The target is the flagellar FlbD family protein from Enterobacteriaceae: MKAIIKLSKRATIEKQGKYGWESESIYEPIFINVDRIETFYFAGLTLIKLASGDRVEVRETPEEIIALLEGEVAA

The starting antibody Fv, numbered sequentially along each chain: VH: QVQLQESGPGLVAPSQSLSITCTVSGFSITRKLFNWVRQPPGKGLEWLGMIWPKGAVNYNSALKSRLSISKDNSKSQVFLKMNSLHTDDTARYYCARIKGLNLAYWGQGTTLTVSS VL: DIVLTQSPASLSASVGETVTITCRASGNIYNFLAWYQQKQGKSPQLLVYYANNLADGVPSRFSGSGSGTQYSLKINSLQPDDFGSYYCQHSYNYPWTFGGGTKLEIK

All structures and binding outcomes here are computed, and none has been checked by experiment.

Light-chain Y92 rests against target F42. Is the Y92->V design predicted to bind more tightly than the starting sequence?

Prediction: Yes, far more tightly. Valine keeps the contact and adds a backbone-to-backbone hydrogen bond with target F42, while heavy-chain R31 gains a salt bridge to target D35. The smaller, beta-branched side chain probably helps the loop pair with the target strand. This design becomes the parent sequence.

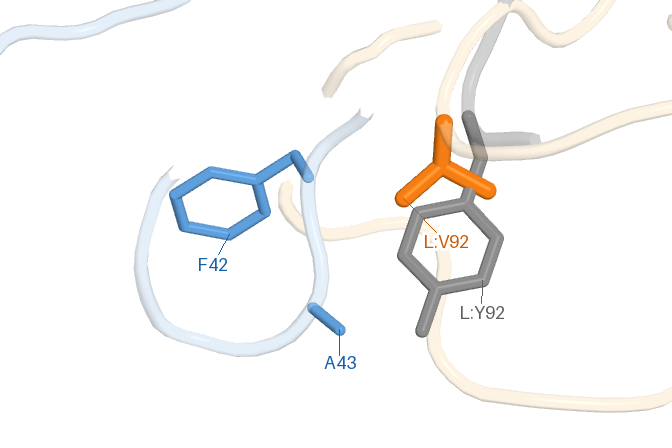
Light-chain Y92->V beside target F42 and A43, with the old side chain gray, the new one orange and target residues blue. Here and below, any dashes link polar atoms that lie close in one sampled model; the text follows the consensus of the predictions, so the two can differ.

Consider heavy-chain K54->R + I98->V + L101->T with light-chain V92->I. The old residues touch, in order, target D35, I66, the P62/E63/I66 patch and F42. Claim: this design is predicted to bind better than the parent sequence. Agree or disagree?

Prediction: Disagree; it is expected to bind far worse. Heavy-chain R54 forms a salt bridge with target E38 but approaches the like-charged R36, and both smaller heavy-chain residues retreat from target I66. Light-chain I92 preserves valine's contacts. Repulsion and lost hydrophobic packing may both contribute.

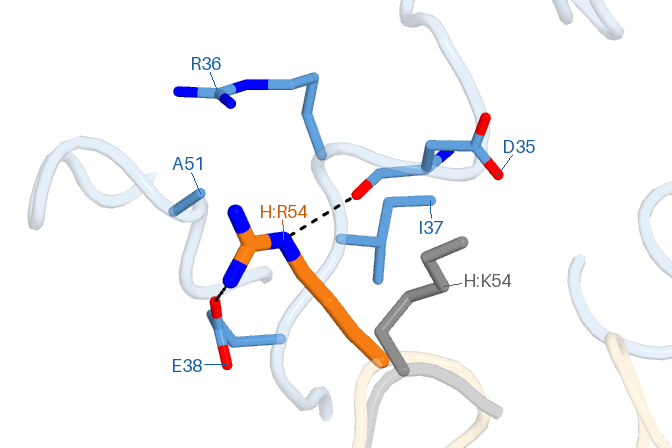
Heavy-chain K54->R near target D35, R36 and E38.

Heavy-chain N58 grazes target T39, heavy-chain I98 meets target I66, heavy-chain G100 skims target E63 and I66, and light-chain Y30 meets target F42. Does heavy-chain N58->R + I98->V + G100->Y with light-chain Y30->F weaken or strengthen the modelled grip?

Prediction: It weakens it greatly. No reliable binding arrangement emerges, so the loss cannot be traced to any one substitution.

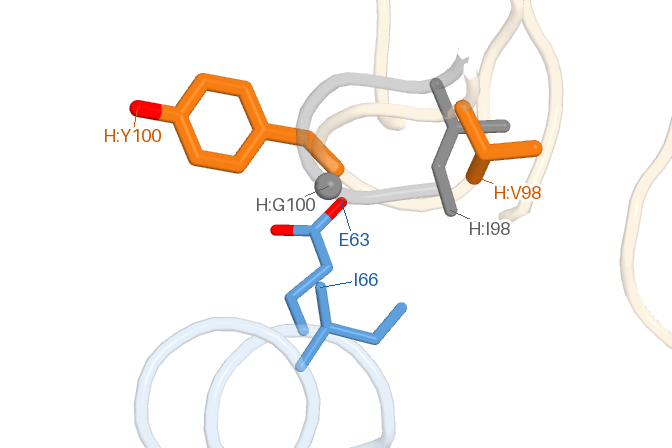
Heavy-chain G100->Y + I98->V overlaid on the parent's pose, with target E63 and I66.

Light-chain Y30 lies against target F42. Would Y30->I alone be expected to bind more weakly than the parent sequence, or more strongly?

Prediction: Much more weakly, most likely. The complex becomes uncertain, which suggests that a branched aliphatic side chain cannot replace the aromatic ring beside target F42.

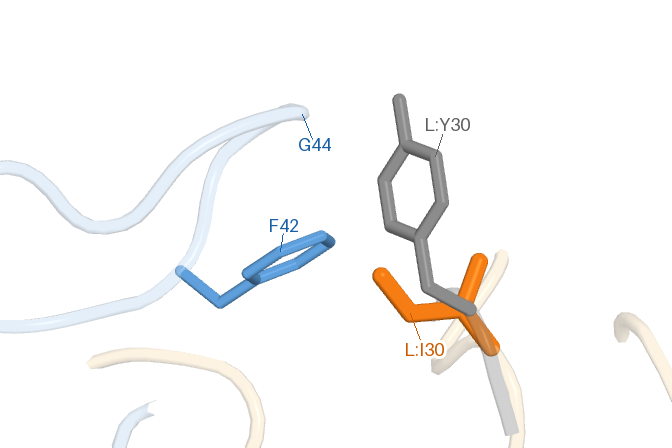
Light-chain Y30->I beside target F42 and G44.

Light-chain V92 holds target F42 through packing and a backbone hydrogen bond. Could V92->N boost predicted affinity?

Prediction: No, it likely reduces binding sharply, and the antibody has no dependable placement. Asparagine is close to valine in size but is polar and less inclined to form strands, so compactness alone seems insufficient.

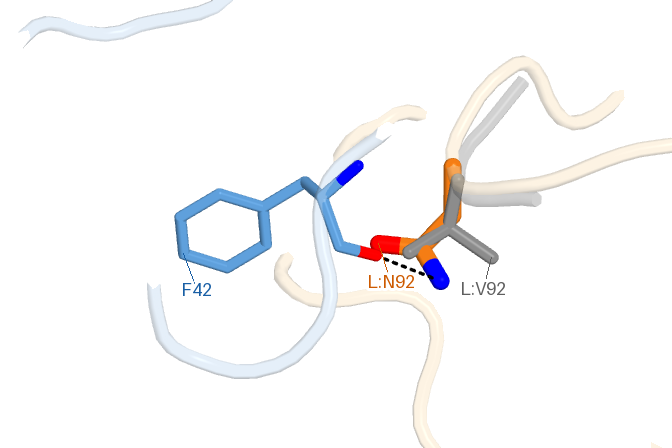
Light-chain V92->N beside target F42.

Heavy-chain W52 covers target E38 to F40, while light-chain V92, N93 and Y94 line target F40 to F42. Is it true that heavy-chain W52->Y with light-chain V92->Y + N93->S + Y94->Q is predicted to bind more poorly than the parent sequence?

Prediction: Yes, far more poorly, with no trustworthy structure. Undoing the helpful valine plausibly contributes, but the four effects cannot be separated.

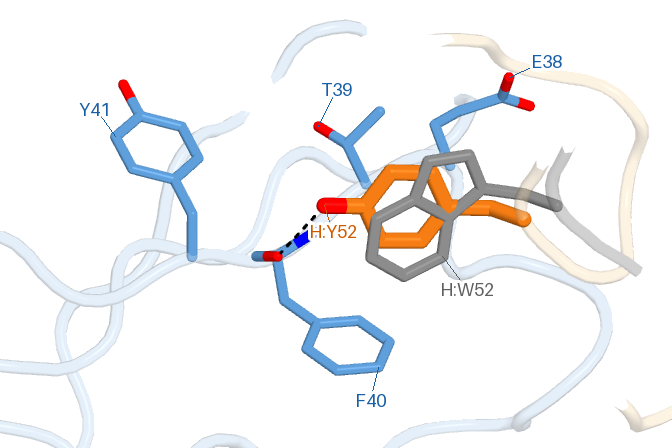
Heavy-chain W52->Y along target E38 to Y41.

Heavy-chain N58 only brushes target T39. Is N58->Q predicted to bind more tightly than the parent sequence?

Prediction: No; modelled binding is far weaker, and the docking is unresolved. The faint original contact does not explain why one extra methylene costs so much.

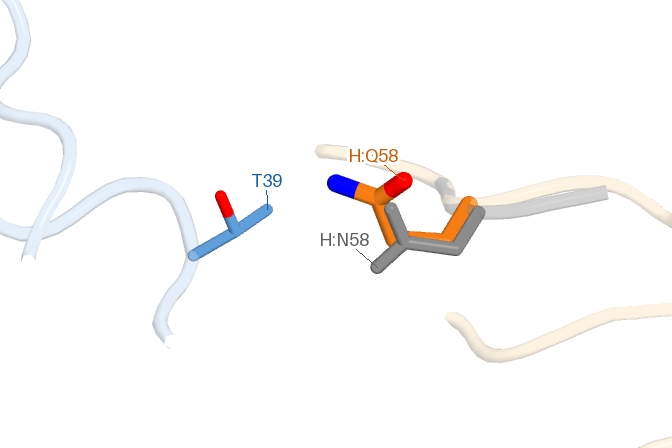
Heavy-chain N58->Q overlaid on the parent's pose, with target T39.

Take heavy-chain W52->Y + A56->D with light-chain F32->L + Y94->H. The old residues contact, respectively, target E38 to F40, E38, F42/P62 and F40/Y41. Claim: predicted binding improves on the parent sequence. Agree or disagree?

Prediction: Disagree; it is far worse, with no well-defined complex. Aspartate may repel target E38, and the light-chain substitutions may erode aromatic packing, but neither effect is isolated.

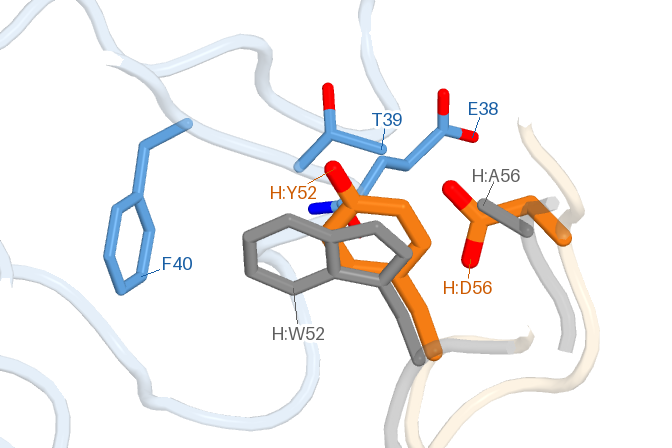
Heavy-chain W52->Y + A56->D overlaid on the parent's pose, with target E38, T39 and F40.

Light-chain Y94 leans on target Y41 and hydrogen-bonds to the target's F40 backbone. Does Y94->K weaken or strengthen the modelled grip?

Prediction: It weakens it severely, leaving the binding mode in doubt. Flexible, charged lysine probably cannot reproduce the way tyrosine combines a flat packing surface with a well-placed hydroxyl.

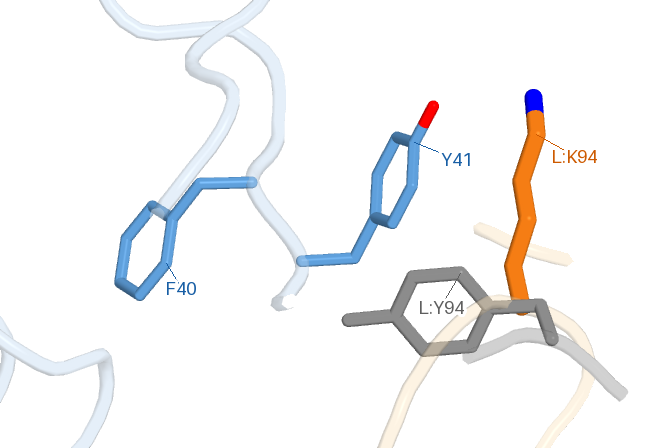
Light-chain Y94->K beside target F40 and Y41.

Heavy-chain R31 forms a salt bridge with target D35. Would R31->P be expected to bind more weakly than the parent sequence, or more strongly?

Prediction: More weakly, most likely. Proline merely grazes target L69 and E70. Losing the charge pair, and perhaps stiffening the loop, appears to outweigh a new contact between light-chain Y30 and target G44.

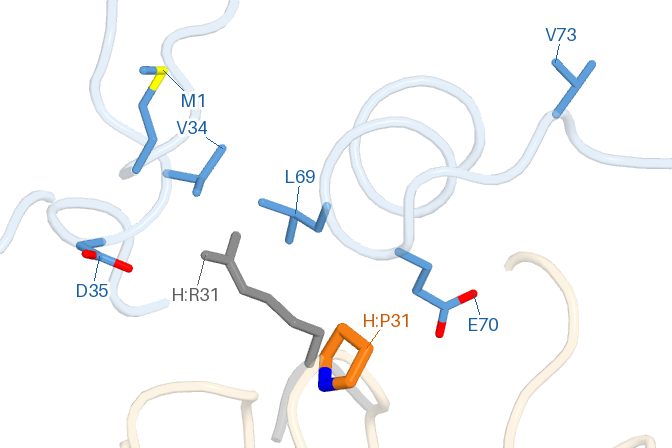
Heavy-chain R31->P near target D35, L69 and E70.

Light-chain Y30, F32 and V92 surround target F42, with F32 also reaching target P62, and light-chain Y94 engages target F40 and Y41. Could Y30->G + F32->Y + V92->Y + Y94->H boost predicted affinity?

Prediction: No, it likely reduces binding. Both new tyrosines touch target F42, but glycine loses contact and histidine hardly reaches the strand. The hydrogen bonds to target F40 and F42 disappear, as does the heavy-chain R31 salt bridge. These losses probably add up.

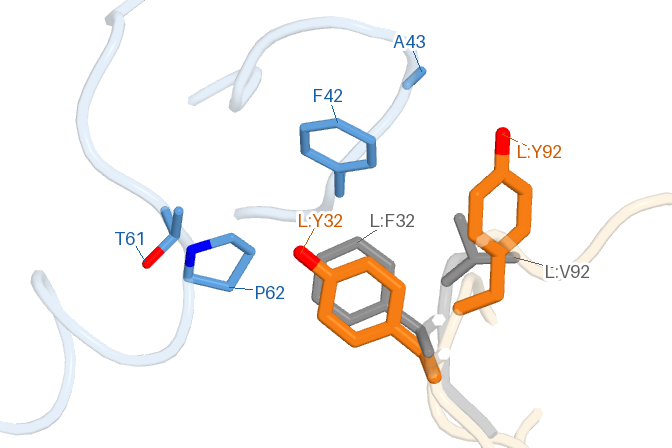
Light-chain F32->Y + V92->Y near target F42 and P62.

Heavy-chain G100 makes only glancing contact with target E63 and I66. Is it true that G100->H is predicted to bind more poorly than the parent sequence?

Prediction: Yes. Histidine packs against target E63 and hydrogen-bonds to it, and heavy-chain R97 gains a salt bridge to target E70, so the contacts do not explain the decline. The loop may need glycine's flexibility.

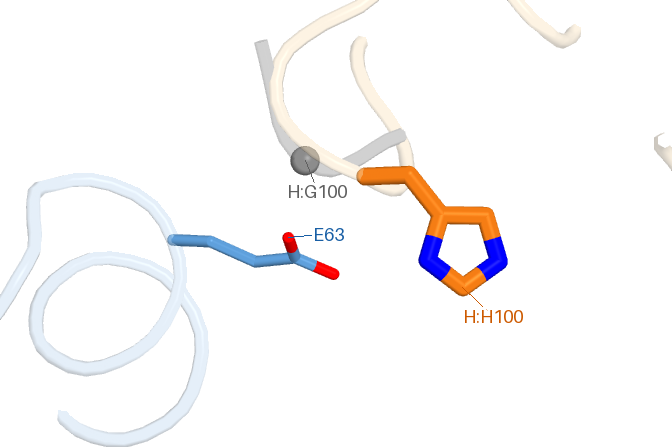
Heavy-chain G100->H beside target E63.

Heavy-chain K54 touches target D35, while light-chain Y30, F32 and N93 touch target F42, F42/P62 and Y41, respectively. Is heavy-chain K54->Y with light-chain Y30->F + F32->V + N93->E predicted to bind more tightly than the parent sequence?

Prediction: No; computed binding is far weaker, with no settled orientation. Removing a positive charge near target D35 and a ring near target F42 are both possible causes.

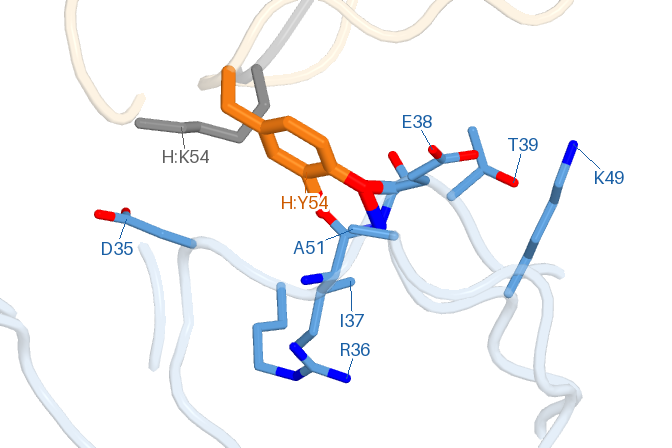
Heavy-chain K54->Y near target D35 to T39.

Heavy-chain P53 has no lasting contact with the target. Claim: P53->H is predicted to bind better than the parent sequence. Agree or disagree?

Prediction: Agree, it is expected to bind better. Histidine hydrogen-bonds to the target backbone at V34 and I37 and nestles against target I37 and L69. Heavy-chain R31 also gains contact with target V34. The polar ring seems to use backbone groups that proline cannot engage. This design becomes the parent sequence.

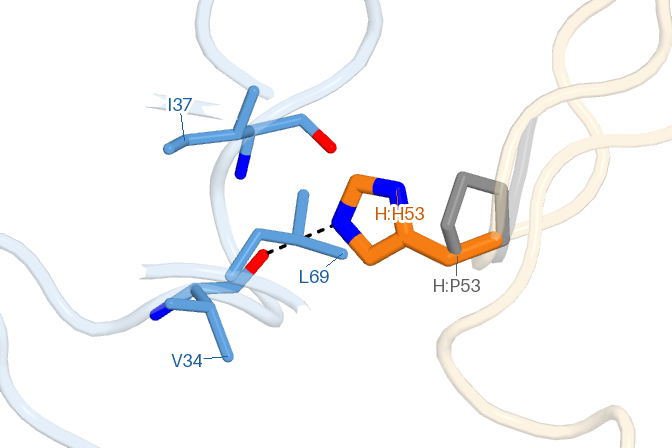
Heavy-chain P53->H beside target V34, I37 and L69.

Heavy-chain W52 covers target E38 to F40, and heavy-chain L101 meets target P62, E63 and I66. Light-chain F32 touches target F42 and P62, while light-chain W96 makes no consistent contact. Does heavy-chain W52->Y + L101->I with light-chain F32->R + W96->F weaken or strengthen the modelled grip?

Prediction: It strengthens it. Heavy-chain Y52 keeps the packing and hydrogen-bonds to the target's F40 backbone, which light-chain Y94 releases. Light-chain R32 stays against target F42 and adds a salt bridge to target E63. Heavy-chain I101 touches only target E63, and light-chain F96 brushes target Y41.

Nearby, the backbone bond to target F42 passes from light-chain V92 to N93, and heavy-chain L33 and N58 settle against target I66 and T39, respectively. The new polar contacts plausibly help, though no substitution can take sole credit. All four join the parent sequence.

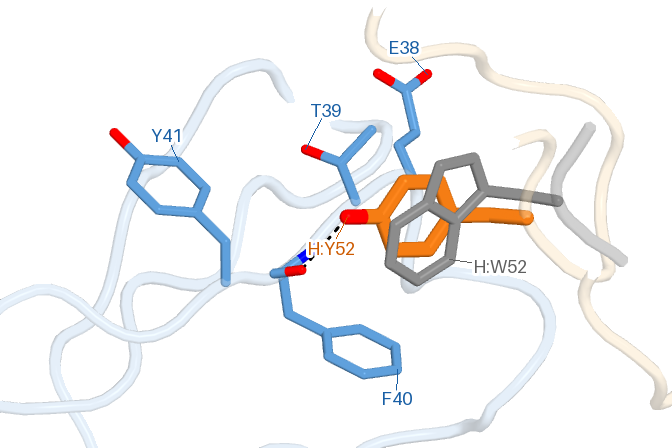
Heavy-chain W52->Y beside target E38, T39, F40 and Y41.

Heavy-chain Y52 now spans target E38 to F40 and bonds to that strand's backbone. Would Y52->G be expected to bind more weakly than the parent sequence, or more strongly?

Prediction: Much more weakly, most likely. Glycine loses these contacts, and heavy-chain L33 leaves target I66. Light-chain Y94 recovers its bond to target F40, but this apparently cannot make up for the missing ring.

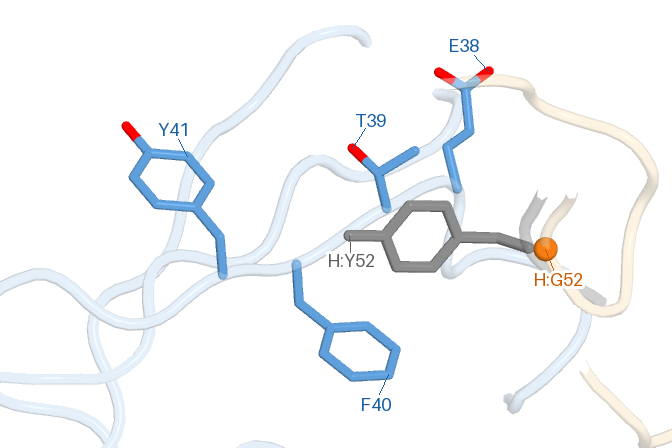
Heavy-chain Y52->G along target E38 to Y41.

Heavy-chain Y52, N58 and I101 contact target E38 to F40, T39 and E63, respectively, and light-chain S91 skims target F42. Could heavy-chain Y52->R + N58->T + I101->M with light-chain S91->D boost predicted affinity?

Prediction: No, it likely reduces binding greatly, and no credible complex results. Losing the tyrosine ring or placing a charge near target F42 could each be costly.

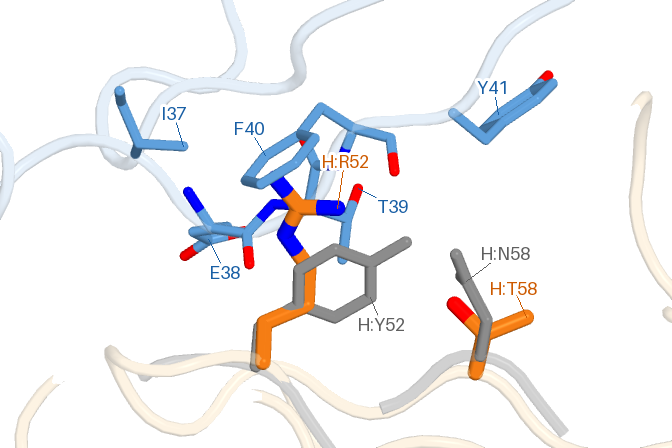
Heavy-chain Y52->R + N58->T overlaid on the parent's pose, with target I37 to Y41.

Heavy-chain R97 makes no stable target contact in the parent sequence. Is it true that R97->K is predicted to bind more poorly?

Prediction: No, modelled binding is comparable. Lysine forms a salt bridge with target E70, while heavy-chain N58 loses its packing against target T39. The effects may cancel, and the parent sequence is kept.

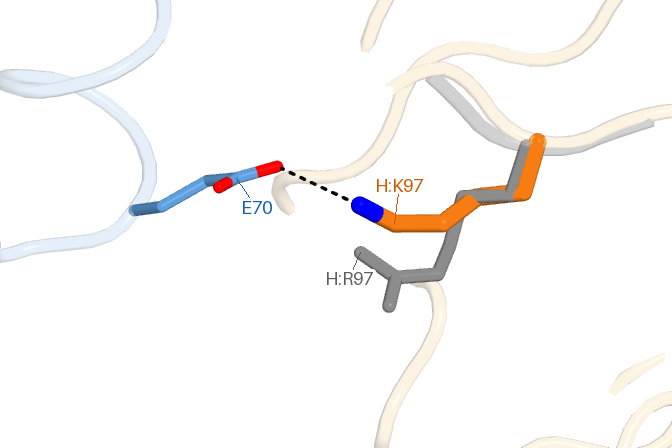
Heavy-chain R97->K beside target E70.

The best design overall, predicted to bind far better than the start, carries heavy-chain W52->Y + P53->H + L101->I and light-chain F32->R + Y92->V + W96->F: VH: QVQLQESGPGLVAPSQSLSITCTVSGFSITRKLFNWVRQPPGKGLEWLGMIYHKGAVNYNSALKSRLSISKDNSKSQVFLKMNSLHTDDTARYYCARIKGINLAYWGQGTTLTVSS VL: DIVLTQSPASLSASVGETVTITCRASGNIYNRLAWYQQKQGKSPQLLVYYANNLADGVPSRFSGSGSGTQYSLKINSLQPDDFGSYYCQHSVNYPFTFGGGTKLEIK

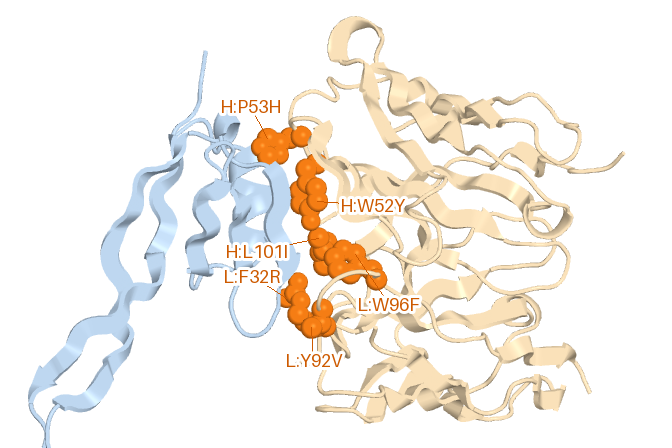
The final complex, with the target pale blue, the binder pale orange and side chains that differ from the start as orange spheres.

The predictions favor a binder that covers the target's E38 to F42 strand and hydrogen-bonds to its backbone. That calls for an aromatic ring at heavy-chain 52, tyrosines at light-chain 30 and 94, and compact, nonpolar valine at light-chain 92. Histidine at heavy-chain 53 extends the backbone bonding to target V34 and I37.

Around this core, the favored designs keep hydrophobic heavy-chain I98 against target I66 and a positive charge near target D35. Light-chain R32 opposite target E63 also fits, although it is tested only in combination. The predictions argue against stripping the rings from heavy-chain 52 or light-chain 30 and 94, lengthening heavy-chain N58, enlarging heavy-chain G100 or putting proline at heavy-chain 31. A salt bridge to target E70 appears in several designs, none of which improves predicted binding.